The binder covered a largely hydrophobic surface of the nitrogen fixation protein NifX from Frankiaceae. A strand ran through this site, flanked by an alanine-rich helix and by a helical region presenting prolines and a tryptophan. All structures and effects described here were computed predictions, not measurements.

Target sequence: MLKIAFATGDGSAVDQHFGWCRRFDVYEVGPQGYRLYETRELGPAEEDEEDKIASRLAAVTDCAILNVSDIGGTAAAKVIKAQIYPMKVAKGTAIDGLLTKFVDVLAGSPPPWLRKILRAHSPQEAPAWTPATTGSSASDSATSTPTTMGGTA

Starting minibinder, 79 residues: QSKLKLKKVKVKKMYLIDKNGEKSKEPHFEYYEDDPFGLIIAETIAEYFKKGGKIEFEDGKPYYGVKIIEEEEEIEVEQ

The predicted pose of the binder on its target:
Amino acid sequence: MLKIAFATGDGSAVDQHFGWCRRFDVYEVGPQGYRLYETRELGPAEEDEEDKIASRLAAVTDCAILNVSDIGGTAAAKVIKAQIYPMKVAKGTAIDGLLTKFVDVLAGSPPPWLRKILRAHSPQEAPAWTPATTGSSASDSATSTPTTMGGTA
Amino acid sequence: QSKLKLKKVKVKKMYLIDKNGEKSKEPHFEYYEDDPFGLIIAETIAEYFKKGGKIEFEDGKPYYGVKIIEEEEEIEVEQ
């Protein structure tokens, strides 16, 4: 299950700018369906830009994907740096439509970026704090190191 | 077993570009040409860099742009 955040005023559509958003609906999404995980409400945007970005980012830091109708440059940089995939969608895009499409993609042949998220969500394969830079892909990665020839072999 | 079918897909690999115009060793983001979510994400990220944005990850190396390289791959799919 992935956590996917939607910047929304009323829970029906993506219609909020990230920096001014007062509500994120977070869904858990998988190949068998989706469910609302949490509605996260925030107070009025803080006056200081860094504070309002920090509070919004904190509200979505456990999510893999963030849907917004707009996002400012400072916020976008922090979202990308946090390895959250930003999706700027047209204002008014229906959340249930996006969720249905996410379920369909997960149930079929997910694209490479989505497969990477799913592997990273699995703690048994690549925990964040194994020293990955020391050749942590132990016994199986010897043949995949030199080329782009399908590392599954 | 069930027969796997090979399907040709076009993969877009988004690399980050450093101050010297050199692309990162690994792609930052990989998506299929017909992947509507991947297209939206790629455009969102690319727009940030087109506006003069910069990103530093934990390694401290700043990136200033993206480069998308298209490749063709064969993937196995099931019936």

The binder's helix laid Phe37, Ile40, Ile41, Thr44 and Ile45 across target residues Tyr85 to Lys88. Its second strand met target Pro111 to Trp113, and its third met target Ala77, Ile80 and Lys81.

Each step modified the template, meaning the best design so far. Replacements always refer to the binder. Among residues given three-letter names, those numbered 70 or higher are the target's and the rest are the binder's.

## Step 1: Strand 2 and the helix

What E30F, Y32D, F37E and T44E produced was far weaker predicted binding. The variant could not be placed reliably, leaving only the old contacts as evidence. Binder Phe37 had nestled among target Met87, Phe102, Val105 and Trp113, where burying a carboxylate would probably be costly, although any of the four replacements may have contributed.

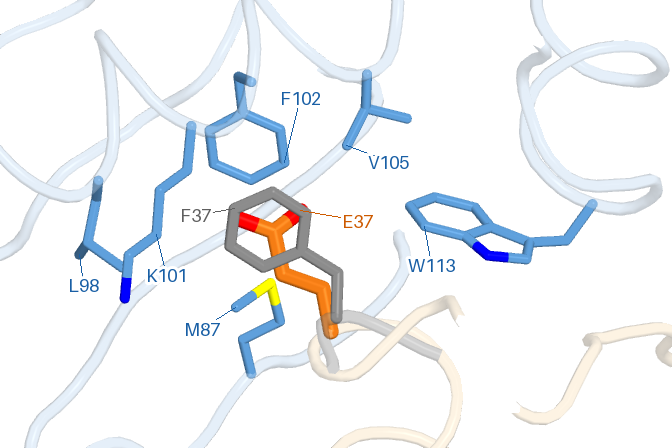
F37E is laid onto the earlier pose near target Met87, Phe102 and Trp113, with the old side chain gray, the new one orange and target residues blue. Each close-up shows one of several predicted models, with close polar atoms joined by dashes; the text goes by what most predictions agree on, which may be fewer bonds.

## Step 2: Positions 29, 32, 37 and 38

The binder with F29W, Y32L, F37V and G38Y was expected to bind far less avidly than the template. Again, no dependable pose emerged. Valine may have underfilled the space occupied by Phe37, while tyrosine may have crowded target Trp113, which Gly38 had only grazed.

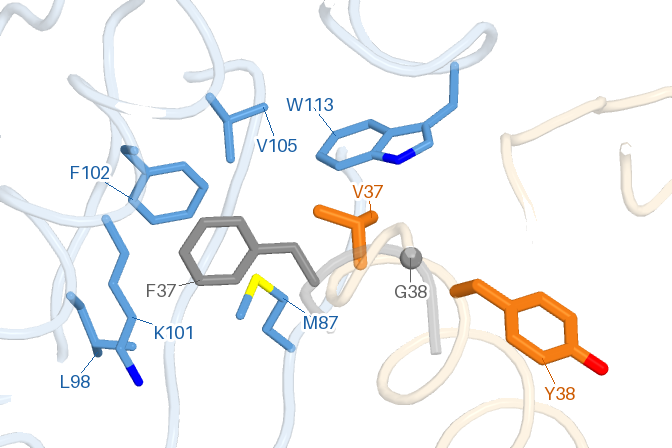
F37V and G38Y are laid onto the earlier pose beside target Met87, Val105 and Trp113.

## Step 3: Positions 41 and 77

Grafting I41V and V77Y onto the template left its modelled grip about the same. In the helix, Val41 reached target Tyr85, Met87 and Trp113 as isoleucine had, suggesting that a slightly smaller branched side chain sufficed. Binder position 77, in strand 4, stayed off the interface. Neither replacement was kept.

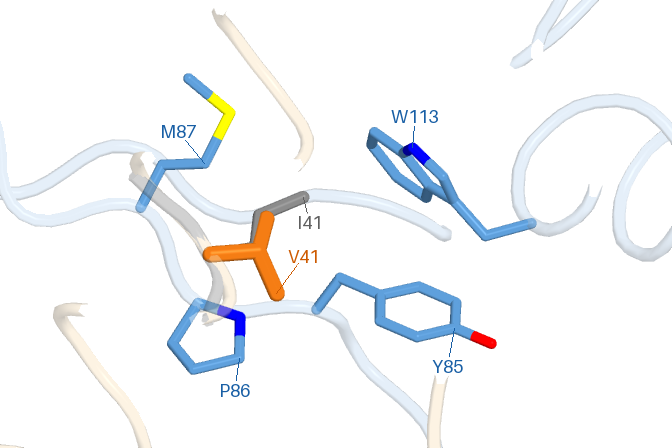
I41V is shown with target Tyr85, Pro86, Met87 and Trp113.

## Step 4: The helix and strand 3

According to the prediction, F37H, I41V, E47L and F57Y made the binder worse at holding the target. It adopted a different pose, with His37 against target Tyr85 and Met87 but away from Phe102, Val105 and Trp113. Val41 moved to target Ile80 and Pro86, Tyr57 left Ile80, and Leu47 gave up the salt bridge to Lys88. Since I41V had been tolerated, the other replacements were likelier causes, perhaps especially the polar histidine.

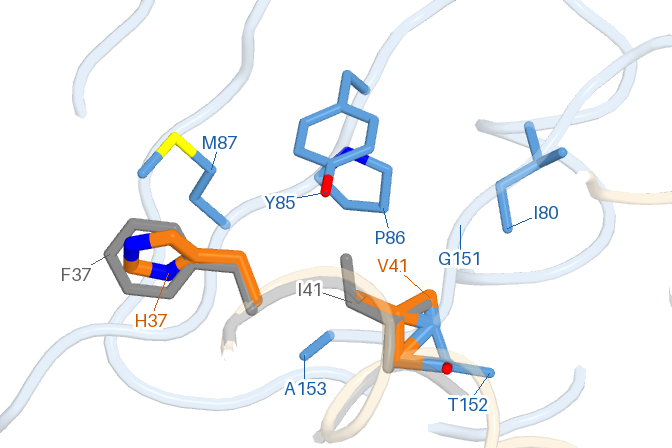
F37H and I41V appear near target Ile80, Tyr85, Pro86 and Met87, with the old binder laid onto the new pose.

## Step 5: Positions 29, 48, 58 and 76

F29L, Y48T, E58P and E76L produced tighter predicted binding, and this variant became the template. Leu29 preserved the packing against target Tyr85 and Trp113. In the helix, Thr48 retained target Gly73, Ala76 and Ala77 and added Ile80, while binder positions 58 and 76 made no lasting contact.

Unchanged residues also responded. Binder His28 gained a backbone hydrogen bond to target Tyr85, and Lys51 formed a salt bridge with Asp70 and a hydrogen bond to the Ile71 backbone. Meanwhile, Tyr32 lost its bond to target Arg115, and Phe57 left Ile80. Removing the bulky tyrosine may have let Lys51 approach, but that replacement was never tested alone.

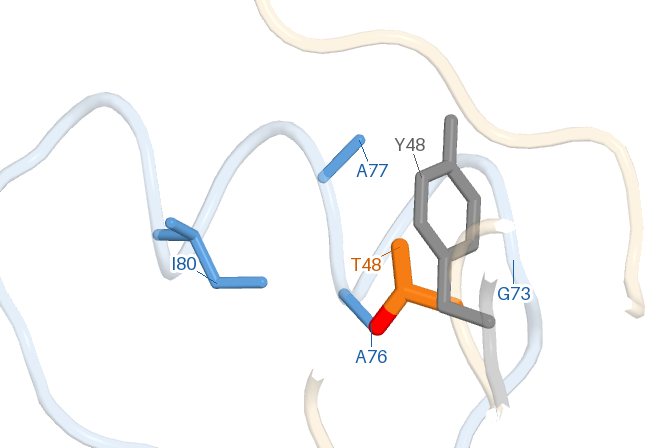
Y48T is shown against target Gly73, Ala76, Ala77 and Ile80.

## Step 6: Positions 52 and 57

With G52A and F57M, the binder was expected to bind more avidly, and both were carried forward. Ala52 touched target Gly73, which glycine had not reached and Thr48 now released. Met57 lay against target Ile80 instead of Lys81, and Pro58 took up Lys81. Alanine may have steadied the helix, and flexible methionine may have fitted Ile80 better than a rigid ring.

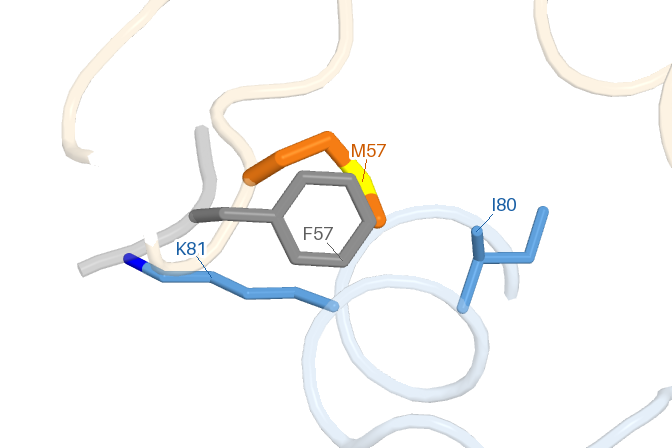
F57M is shown beside target Ile80 and Lys81.

## Step 7: Positions 28, 32, 45 and 47

Adding H28Y, Y32F, I45Y and E47Q loosened the template's computed grip. The pose shifted, and position 28 traded its backbone bond with target Tyr85 for one with Lys116. Tyr45 contacted Tyr85 in place of Pro86, and Gln47 reduced the Lys88 salt bridge to a hydrogen bond. Phe32 kept both proline contacts, so the loss more plausibly arose from the other changes.

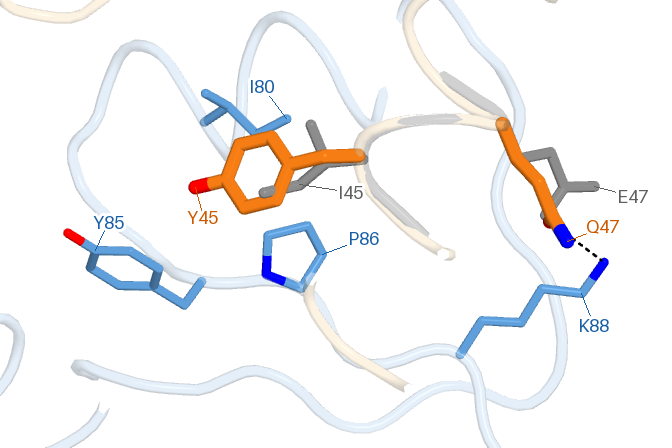
I45Y and E47Q appear with target Ile80, Tyr85, Pro86 and Lys88, with the old binder laid onto the new pose.

## Step 8: Positions 48 and 51

The prediction was that T48H and K51D made the binder far worse at holding the target. His48 still met target Ala76 and Ala77 and bonded to the Gly73 backbone, though it lost Ile80. Asp51 kept none of the lysine's contacts. A short acidic side chain could neither pair with target Asp70 nor donate a hydrogen bond to Ile71, making charge reversal a likely contributor.

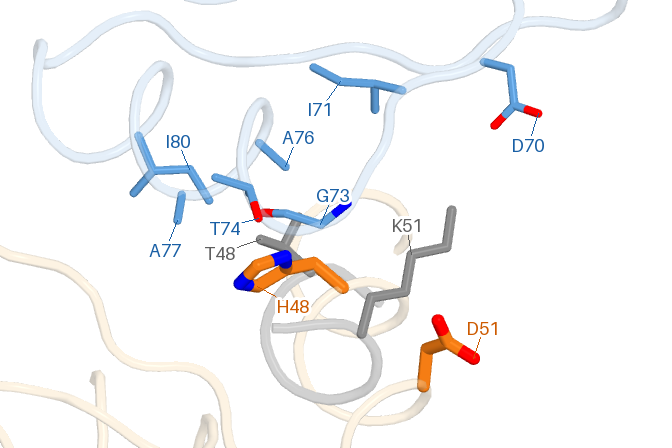
T48H and K51D are shown near target Asp70, Ile71, Gly73 and Ala76.

## Step 9: Positions 32, 45, 47 and 51

What Y32V, I45F, E47W and K51W yielded was much weaker modelled binding. Val32 no longer reached the target prolines, whereas Phe45 kept its neighbors and added Tyr85. Both tryptophans settled around target Gly73, at the expense of the salt bridges to Asp70 and Lys88. The new aromatic packing apparently could not repay those losses.

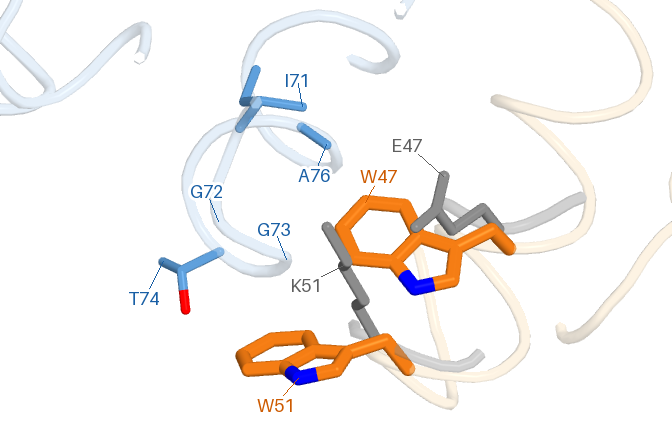
K51W and E47W appear by target Ile71, Gly72, Gly73 and Thr74, with the old binder laid onto the new pose.

## Step 10: Strand 4

The binder with E72D and E74I was predicted to bind about as avidly as the template, which was retained. Although the pose shifted, neither position engaged the target steadily before or after.

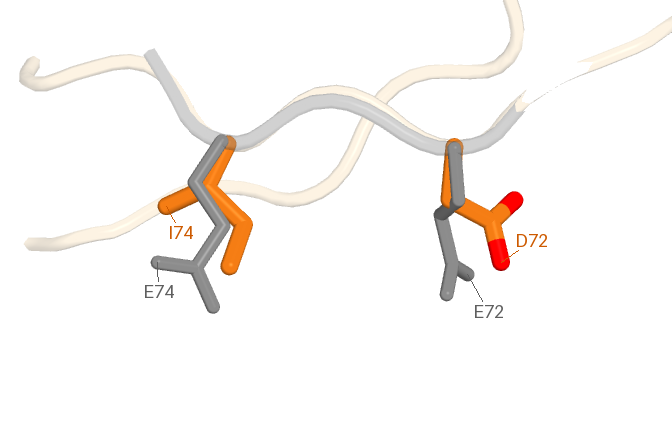
E72D and E74I are shown with no target residue close enough to draw.

## Step 11: The amino terminus

Grafting Q1N and L4Y onto the template left its predicted grip essentially unchanged, and neither was adopted. Both positions, at the chain's tip and in strand 1, remained outside the interface.

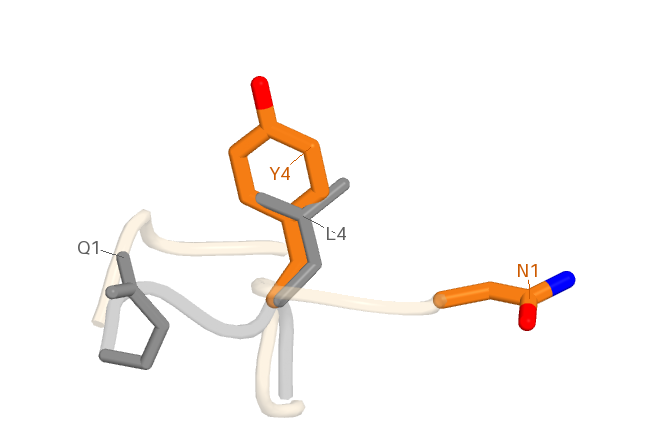
L4Y and Q1N appear with the old binder laid onto the new pose and no target residue nearby.

## Step 12: Positions 48, 55, 57 and 58

By the prediction, T48Y, I55P, M57Y and P58I left the binder far worse at holding the target. Tyr48 bonded to target Asp70 and the Ile71 backbone while Lys51 lost its own Ile71 bond, suggesting competition. In strand 3, Pro55 lost target Ala77 and Ile80, and Tyr57 merely brushed Ala77, although Ile58 reached Ile80. Proline, lacking a backbone amide hydrogen, may also have disturbed the strand.

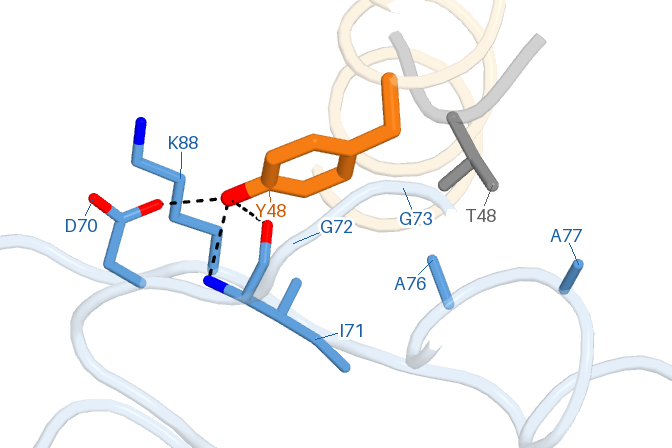
T48Y is shown among target Asp70, Ile71, Gly73 and Ala76.

## Step 13: Positions 28, 52, 55 and 58

H28L, A52Y, I55P and P58L produced far weaker computed binding. Pro55 again lost contact, while Leu58 stayed on target Lys81. Leu28 touched Ile80 but lacked the backbone bond to Tyr85. Tyr52 met Gly72 rather than Gly73, and its bulk may explain why binder Lys51 no longer bonded to Ile71.

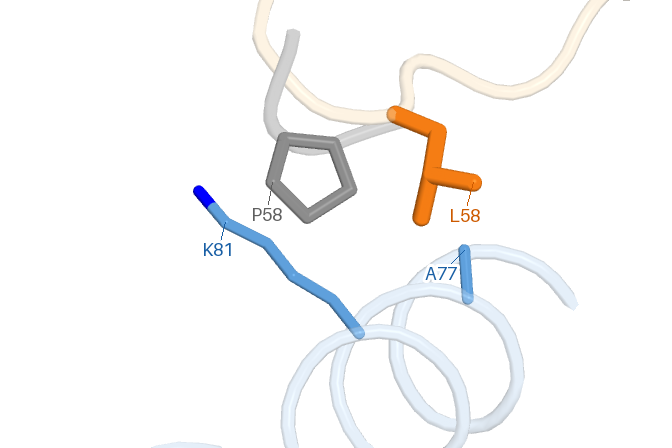
P58L appears near target Ala77 and Lys81, with the old binder laid onto the new pose.

## Step 14: Strands 1, 3 and 4

With L4Y, M14L, I55V and E78K, the binder was expected to bind about as avidly as before, so the template stood. Only position 55 contacted the target. Valine preserved its packing against Ala77 and Ile80, probably because it shares isoleucine's branched, strand-favoring shape.

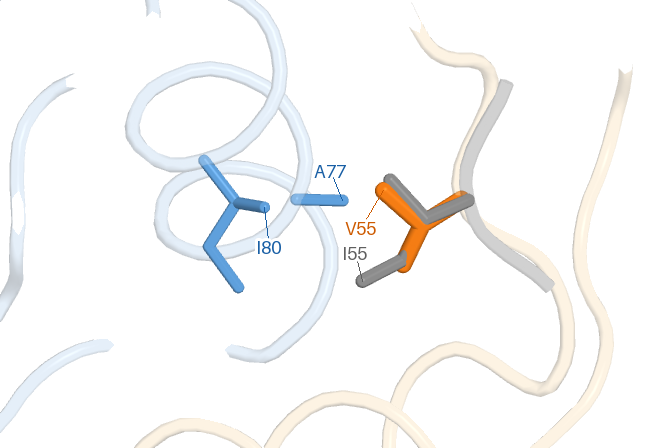
I55V is shown against target Ala77 and Ile80.

## Step 15: Strand 2 and the adjoining loop

Introducing Y32E and D35G loosened the template's modelled grip. Glu32 retained target Pro112 but lost Pro111, and Gly35 surrendered both its Pro111 contact and the hydrogen bond to Trp113. Aromatic rings stack well on prolines, and aspartate can accept a bond from tryptophan's ring, so either loss may have mattered. New contacts elsewhere did not compensate.

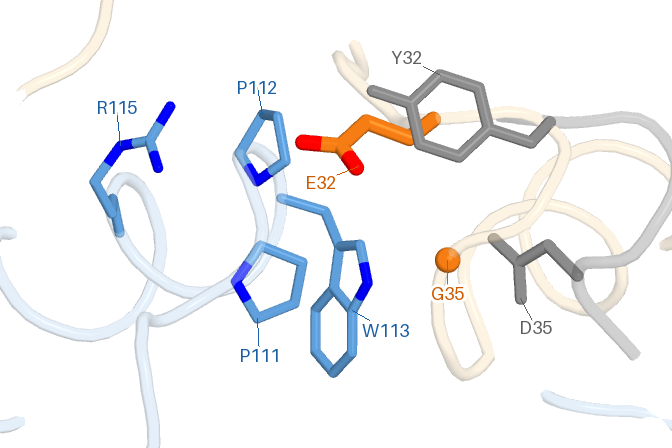
Y32E and D35G are shown with target Pro111, Pro112, Trp113 and Arg115.

## Step 16: Positions 31, 52, 55 and 57

According to the prediction, Y31F, A52Y, I55G and M57F made the binder much worse at holding the target. Position 31 remained marginal, but Gly55 and Phe57 both lost target Ile80. Tyr52 lay against Gly73 and Thr74, and Lys51 again lost its Ile71 bond. Reduced strand packing and crowding at the helix end were both plausible causes.

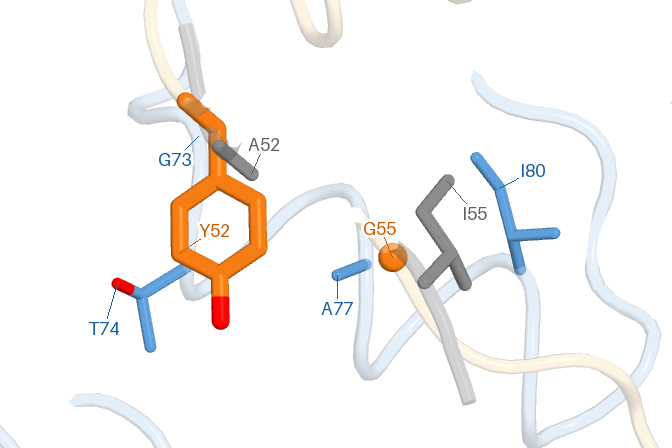
A52Y and I55G are shown near target Gly73, Thr74, Ala77 and Ile80.

## The resulting design

The best design came from step 6 and carried F29L, Y48T, G52A, F57M, E58P and E76L. Its interface was modelled with confidence, and its predicted binding was far better than that of the starting design.

Final sequence: QSKLKLKKVKVKKMYLIDKNGEKSKEPHLEYYEDDPFGLIIAETIAETFKKAGKIEMPDGKPYYGVKIIEEEEEILVEQ

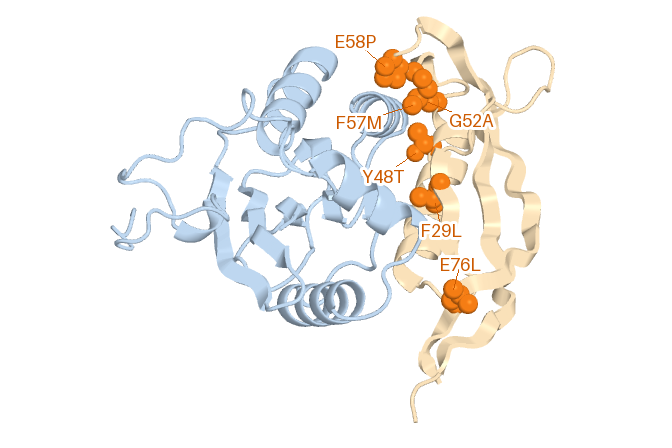
The whole final complex is shown with the target pale blue, the binder pale orange and side chains that differ from the start as orange spheres.

Because replacements came in groups, preferences at single positions remained inferences. The predictions favored a hydrophobic center, with binder Phe37 against target Met87, Phe102 and Trp113, supported by aliphatic residues at 29, 40, 41 and 45. Target Ile80 was well served by a branched residue at 55 and methionine at 57, and valine was tolerated at 41 and 55.

Around that center, the predictions favored Lys51 and Glu47 opposite target Asp70 and Lys88, small side chains at 48 and 52, an aromatic ring at 32, and hydrogen bonds from Asp35 to Trp113 and from Thr44 to the Lys88 backbone. Changes in strands 1 and 4 showed no clear benefit of their own. The changes to avoid, as modelled, were polar or small residues at 37, aromatic bulk at 45, 48 or 52, proline or glycine at 55, and the loss of either salt bridge.